Biochemist: Which surface of the target is the binder meant to cover?

Structural biologist: A mostly helical face of a flowering-plant protein containing a conserved oligomeric Golgi complex subunit 4 C-terminal domain. Acidic and nonpolar side chains lie side by side there, around a short loop.

Biochemist: Here is the target sequence: MSNGFKKALNVGLEQLVGIVTHRIRAILDSVATVSYDLSEAEYAENEVNDPWVQRLLHAVETNTGWLQPLMTANKYDSFVHLVIDFIVKRLEVIMMQKRFSQLGGLQLDRDVSALVSHFSGMT

And here is the starting design, a 64-residue minibinder: MRRLILRIKKRLLKIFFKVLRQVKKSDDEEIKKRLEEVLKRRFRAFREEERELEEEEEEEEEEE

Co-folded model of the target and the binder:
Amino acid sequence: MSNGFKKALNVGLEQLVGIVTHRIRAILDSVATVSYDLSEAEYAENEVNDPWVQRLLHAVETNTGWLQPLMTANKYDSFVHLVIDFIVKRLEVIMMQKRFSQLGGLQLDRDVSALVSHFSGMT
Amino acid sequence: MRRLILRIKKRLLKIFFKVLRQVKKSDDEEIKKRLEEVLKRRFRAFREEERELEEEEEEEEEEE
């Protein structure tokens, strides 16, 4: 178990990013099944809680937080930058293929706001 | 981090432009106006942040 962590500490920044992105890939790919063609009932149900956003953010924190005390602030910021960049690029591709209702557009605004707010606070 | 956040916002604007094109076929004018206001707000904020970053980069080049 601990040997995997020591190896991660000794590898380059991009290899650490690869490990983290591999661990969260399933959650990212599951976003392809999330619908933004929403009815009023579906939009109201999502108003309080959007589960995929919270699952993604939780997974990101779980897979990045353990590295924060092990890196300099500058190195950790660079690492987080690369992870977020991967996530957003993948999300963009997924979202560009979706169909949106008007309420889906409002839901997207909500989800994006939560993502950007969290990512901005991680550094 | 400011450049990363700006790139993120630029990518998200592409998605919002796509949403607005799809939604123009809707009959609900109130929700359409809300979506248009979201897009306007995000676009204006993006352009302002882009300008600020460009000014900072020019200042850095002048210091060299």

How are edits to the binder compared?

Structural biologist: Each candidate is made from the best design so far, the reference, and compared with it. All structures and effects on binding are computed, not measured. The first reference is the starting design, which cannot be placed reliably on the target.

Biochemist: What happens with Ile8 to Gln in the first helix, plus Arg34 to Tyr and Arg42 to Leu in the second?

Structural biologist: Predicted binding is reduced, so the reference stays. Neither design has a dependable position on the target, which leaves no contacts to explain the difference.

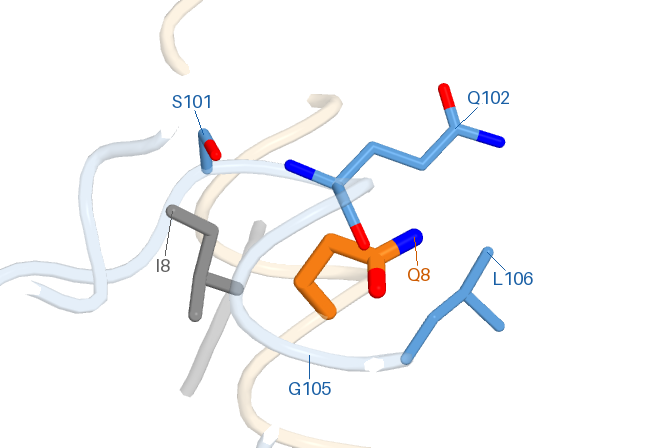
Ile8 to Gln, with the old binder laid onto the new pose, showing the old side chain in gray, the new in orange, and target Ser101, Gln102, Gly105 and Leu106 in blue. Only one of the repeated predictions is pictured each time, with dashes for its possible hydrogen bonds; the text counts only contacts that most of the models share.

Biochemist: And Arg11 to Ser with Val19 to Ala, both in the first helix?

Structural biologist: The pair is predicted to be neutral and is not kept. With both side chains shortened, the binder's placement remains uncertain.

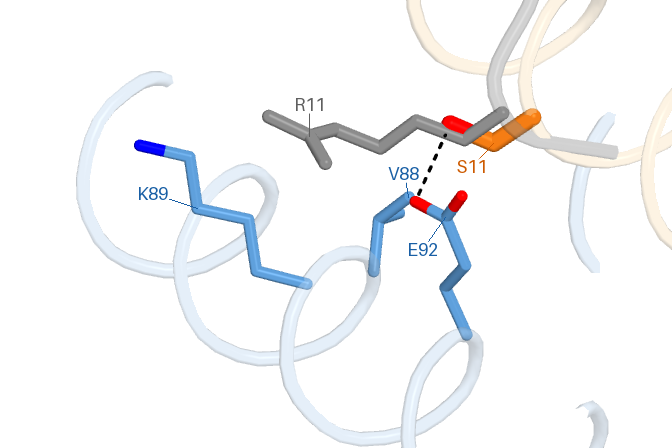
Arg11 to Ser, with target Val88, Lys89 and Glu92.

Biochemist: What about Ile8 to Met, Ile31 to Tyr and Arg42 to Tyr?

Structural biologist: The modelled interface improves greatly, and this candidate becomes the reference. The binder now takes a defined position, with Met8 against target Val88. In the second helix, Tyr31 hydrogen-bonds to target Glu40 and rests on Gln102 and Leu103, while Tyr42 hydrogen-bonds to target Asp109 and meets Val112. Tyrosine plausibly suits both sites by offering a hydroxyl to an acid and a ring to the surface beside it, but no single edit can take the credit.

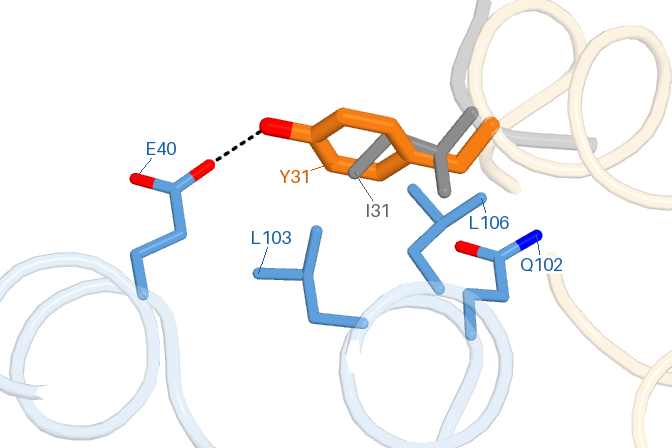
Ile31 to Tyr, with target Glu40, Gln102, Leu103 and Leu106.

Biochemist: How do Arg7 to Glu, Leu35 to Trp and Tyr42 to Phe fare together?

Structural biologist: That candidate is predicted to bind far worse and is dropped. It no longer has a reliable placement. In the reference, Arg7 forms a salt bridge with target Asp85, and Leu35 fits against target Gln102, Gly105 and Leu106. Reversing the charge, crowding that fit and removing the hydroxyl of binder Tyr42 could each contribute.

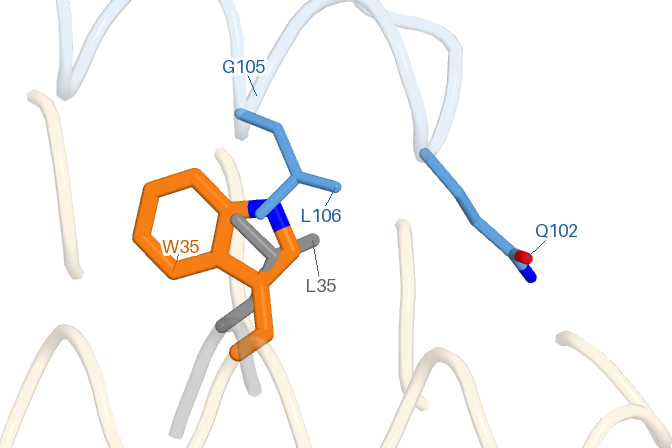
Leu35 to Trp, with target Gln102, Gly105 and Leu106.

Biochemist: What comes of Lys14 to His and Tyr42 to His?

Structural biologist: Predicted binding is sharply reduced, and the reference stands. Binder position 14, in the first helix, trades its salt bridge with target Glu92 for a hydrogen bond. His42 still bonds to target Asp109 but loses Val112. Histidine is usually uncharged and is smaller than tyrosine, so either edit may be costly.

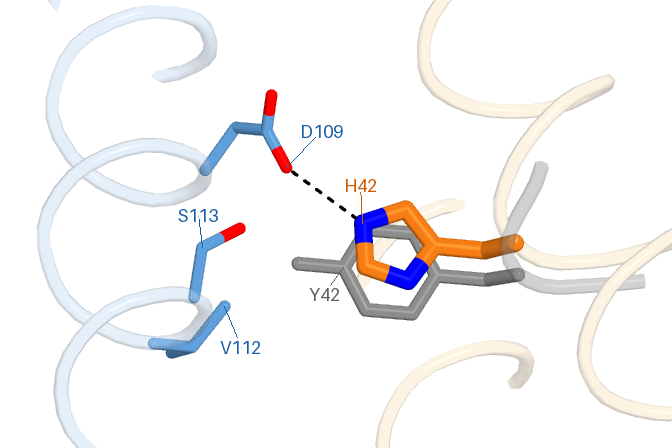
Tyr42 to His, with target Asp109, Val112 and Ser113.

Biochemist: And Asp28 to Ser in the connecting loop, with Lys32 to Gln in the second helix?

Structural biologist: These edits are predicted to be beneficial, and both enter the reference. Ser28 preserves a backbone hydrogen bond to target Gln102, and Gln32 adds a hydrogen bond to that residue, which the lysine only grazes. Binder Val23 also gains contact with target Phe100. The added bond may help, though the two edits are not separated.

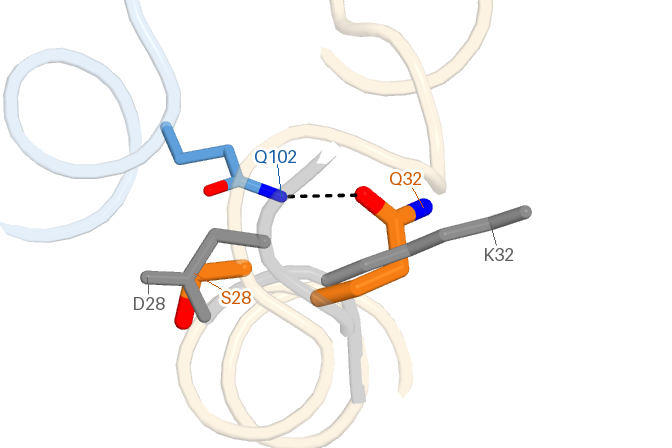
Asp28 to Ser and Lys32 to Gln, with target Gln102.

Biochemist: What does Tyr42 to Val do?

Structural biologist: The modelled interface deteriorates, so tyrosine stays. Valine makes no lasting contact, giving up both target Asp109 and Val112, and some first-helix contacts are lost too. It seems too short to reach across, and it has no hydroxyl for the acid.

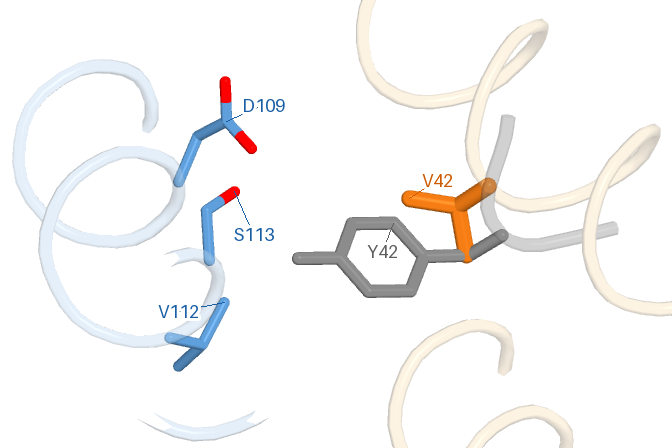
Tyr42 to Val, with target Asp109, Val112 and Ser113.

Biochemist: How about Met1 to Ser, at the binder's amino terminus?

Structural biologist: This candidate is predicted to bind better and becomes the reference. Methionine lies against target Ser78 and His81. Serine lets go of the former but stays against the histidine and hydrogen-bonds to it, suggesting that a polar partner is worth more here than bulk.

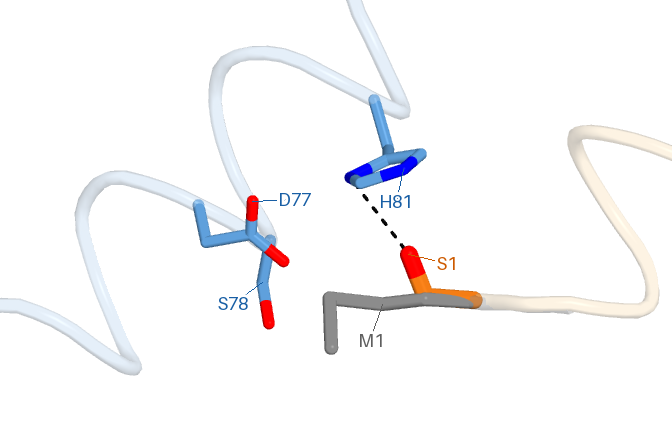
Met1 to Ser, with target Asp77, Ser78 and His81.

Biochemist: And Lys18 to Met with Val38 to Ile, one in each helix?

Structural biologist: Predicted binding is unchanged, and neither is adopted. Lys18 hydrogen-bonds to the backbone of target Met96 and Lys98 while lying along Met96 and Phe100. Methionine keeps only the packing, which may be the more useful part. Either residue at binder position 38 touches target Asp109.

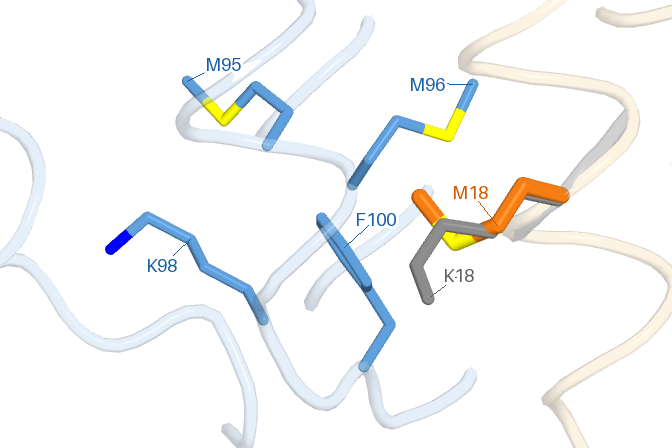
Lys18 to Met, with target Met95, Met96, Lys98 and Phe100.

Biochemist: What is the effect of Tyr31 to Leu?

Structural biologist: It is predicted to be deleterious, so Tyr31 remains. Leucine still meets target Gln102 and Leu103, but loses Leu106 and the hydrogen bond to Glu40. Binder Phe16 also parts from target Val112. The site appears to reward tyrosine's reach and polar tip beyond simple hydrophobicity.

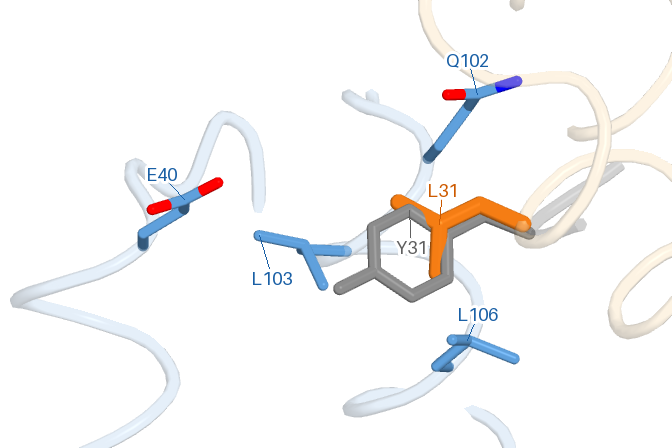
Tyr31 to Leu, with target Glu40, Gln102, Leu103 and Leu106.

Biochemist: And Lys14 to Arg?

Structural biologist: That edit is predicted to be neutral, and the reference keeps lysine. Both side chains form a salt bridge with target Glu92, so either positive group seems to serve.

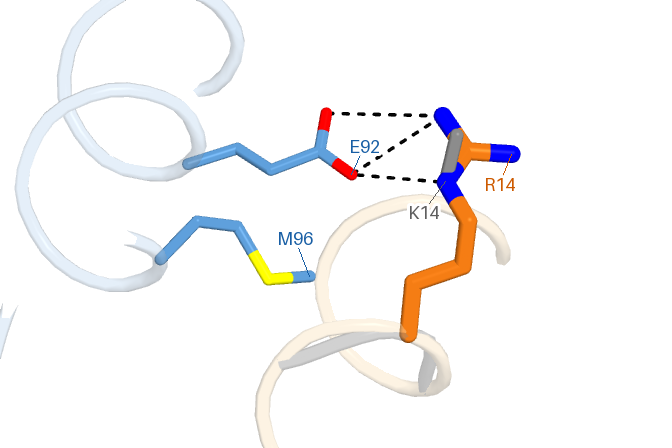
Lys14 to Arg, with target Glu92 and Met96.

Biochemist: What about Leu12 to Tyr, in the first helix?

Structural biologist: The modelled interface deteriorates markedly, and leucine is retained. Leucine touches target Val112, while tyrosine reaches Val88 and Val116 as well. Nearby contacts shift, with binder Ile5 leaving target His81. The contacts do not readily explain so large a loss, though a bulky ring with a hydroxyl may sit poorly among valines.

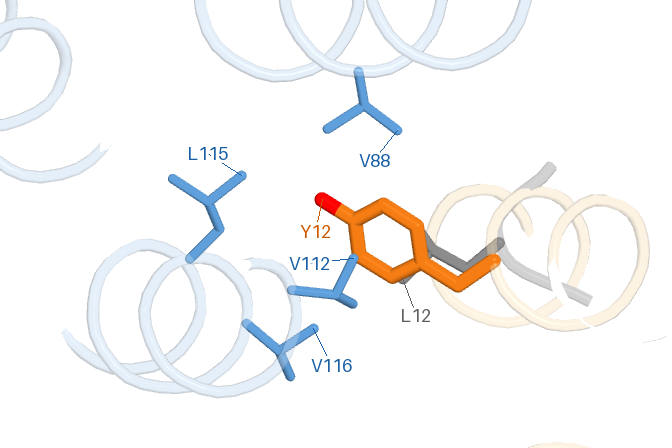
Leu12 to Tyr, with target Val88, Val112, Leu115 and Val116.

Biochemist: How does Val23 to Thr fare in the loop?

Structural biologist: It leaves predicted binding about the same and is not carried forward. Threonine, similar in shape but more polar, keeps target Ser101 and Gln102 and loses Phe100. That last contact appears dispensable at this position.

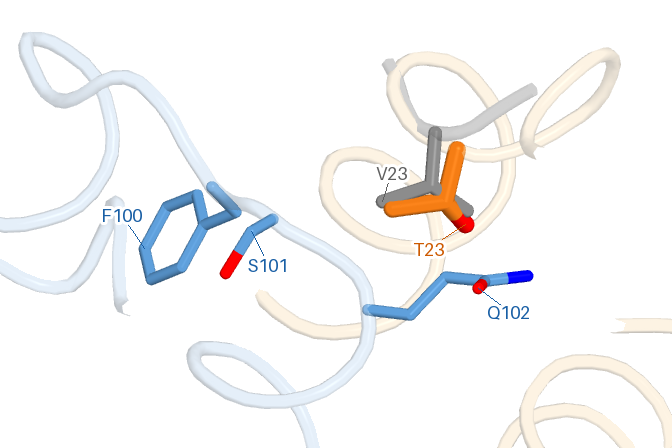
Val23 to Thr, with target Phe100, Ser101 and Gln102.

Biochemist: Suppose the first helix takes Leu4 to Glu, Lys14 to Arg and Lys18 to Phe?

Structural biologist: The combination is predicted to be neutral, so the reference holds. Leu4 touches target His81, Leu82 and Asp85, whereas glutamate keeps only the histidine. Arg14 preserves the bridge to target Glu92. Phe18 loses the backbone bonds but covers target Met96 and Phe100, again suggesting that packing suffices, although opposing effects could cancel.

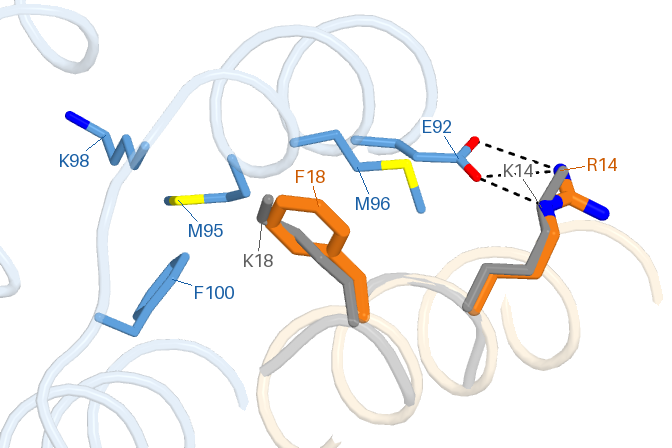
Lys18 to Phe and Lys14 to Arg, with target Glu92, Met95, Met96, Lys98 and Phe100.

Biochemist: And Phe16 to Met in the first helix, with Leu35 to Phe in the second?

Structural biologist: This candidate is predicted to bind much worse and is set aside. Met16 retains the phenylalanine's partners, target Leu108, Asp109 and Val112. Phe35 keeps target Gln102 but loses Gly105 and Leu106, and the bridge from binder Arg7 to target Asp85 disappears. A ring may fit poorly over the glycine, but either edit could be responsible.

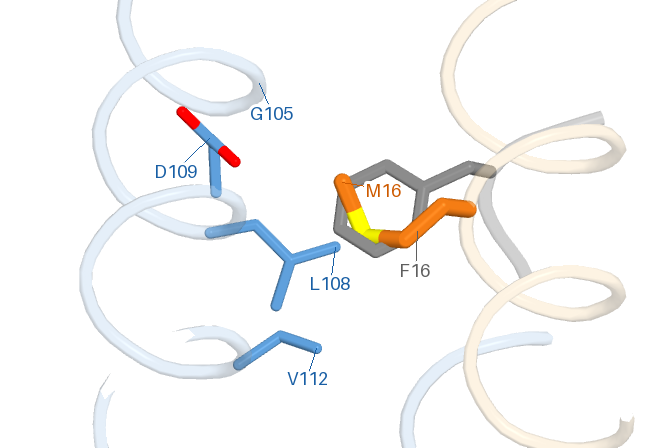
Phe16 to Met, with target Gly105, Leu108, Asp109 and Val112.

Biochemist: What follows from Met8 to Lys, Phe16 to Arg and Leu35 to Met?

Structural biologist: Predicted binding is greatly reduced, and none is kept. The binder's position becomes uncertain. Two edits put charges where nonpolar side chains meet target Val88, Leu108 and Val112. Burying charge is a plausible cost, though the loss of binder Leu35 may also matter.

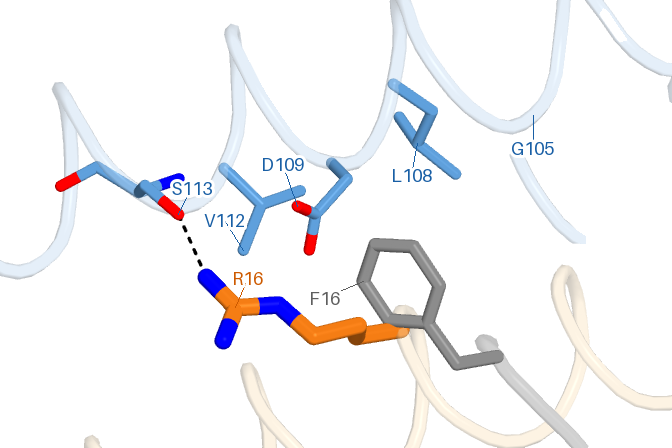
Phe16 to Arg, with target Gly105, Leu108, Asp109, Val112 and Ser113.

Biochemist: How about Lys14 to Trp?

Structural biologist: It is predicted to be strongly deleterious, so lysine stays. Tryptophan only brushes target Glu92 and Met96, the salt bridge is gone, and binder Lys18 loses target Phe100. Since arginine is tolerated and the histidine candidate fares badly, position 14 probably needs a positive charge.

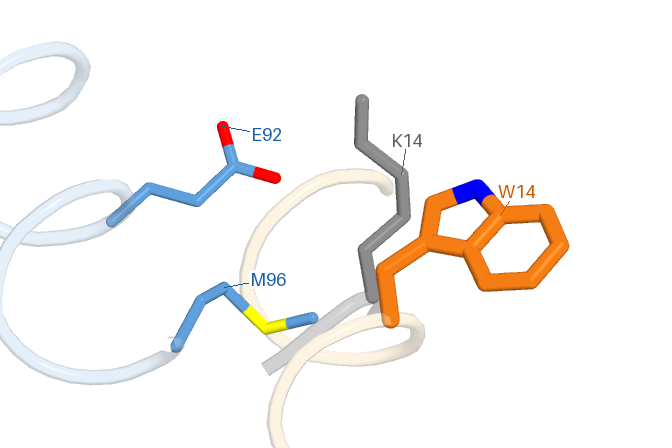
Lys14 to Trp, with target Glu92 and Met96.

Biochemist: And Lys18 to Glu with Val38 to Leu?

Structural biologist: The modelled interface deteriorates, leaving the reference in place. Glu18 touches target Met96 but loses Phe100 and the backbone bonds, while Leu38 still meets target Asp109. Methionine and phenylalanine also lack those bonds, so lost packing or the negative charge is a likelier cause, though binder Leu38 cannot be excluded.

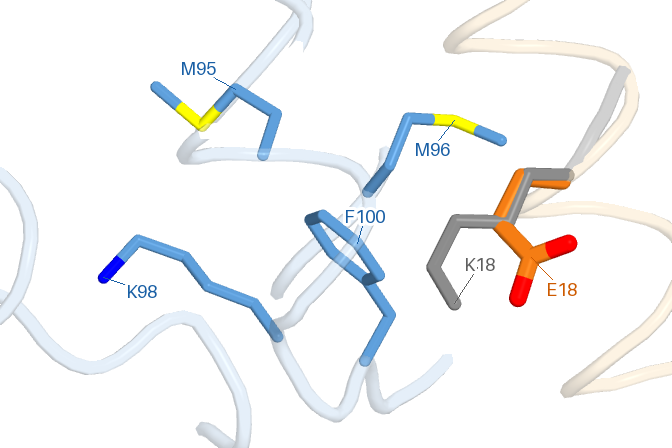
Lys18 to Glu, with target Met95, Met96, Lys98 and Phe100.

Biochemist: Which design is best overall?

Structural biologist: The one carrying Met1 to Ser, Ile8 to Met, Asp28 to Ser, Ile31 to Tyr, Lys32 to Gln and Arg42 to Tyr. It is predicted to bind far better than the start, with a confidently modelled interface. Its sequence is: SRRLILRMKKRLLKIFFKVLRQVKKSDSEEYQKRLEEVLKRYFRAFREEERELEEEEEEEEEEE

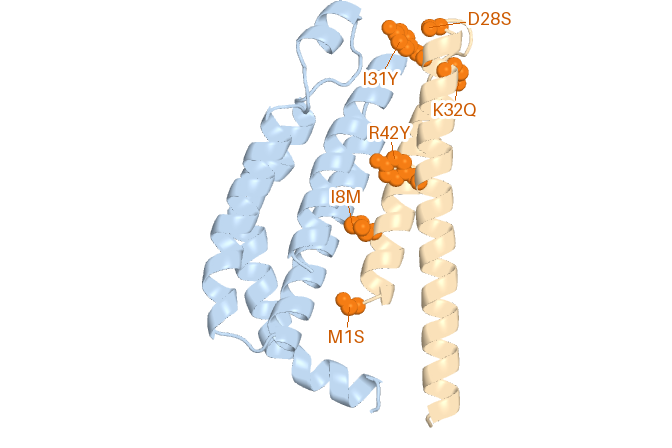
The final complex, with the target in pale blue, the binder in pale orange and side chains that differ from the start as orange spheres.

Biochemist: So what does this target want from a binder?

Structural biologist: The predictions favor partners for its acids, combined with well-fitted packing. Single edits support tyrosines at binder positions 31 and 42, facing target Glu40 and Asp109, and lysine or arginine at 14, facing target Glu92. They also favor Ser1 beside target His81, and leucine over tyrosine at binder position 12.

Combined edits suggest, less firmly, keeping binder Met8, Phe16 and Leu35 for nonpolar packing, Arg7 for target Asp85, and Ser28 with Gln32 around target Gln102. Binder position 18 seems to accept various side chains that cover target Met96 and Phe100. The predictions argue against swapping the tyrosines for smaller side chains or removing the charge at binder position 14, and more tentatively against charges at 8 and 16, acids at 7 and 18, and aromatic rings at 35.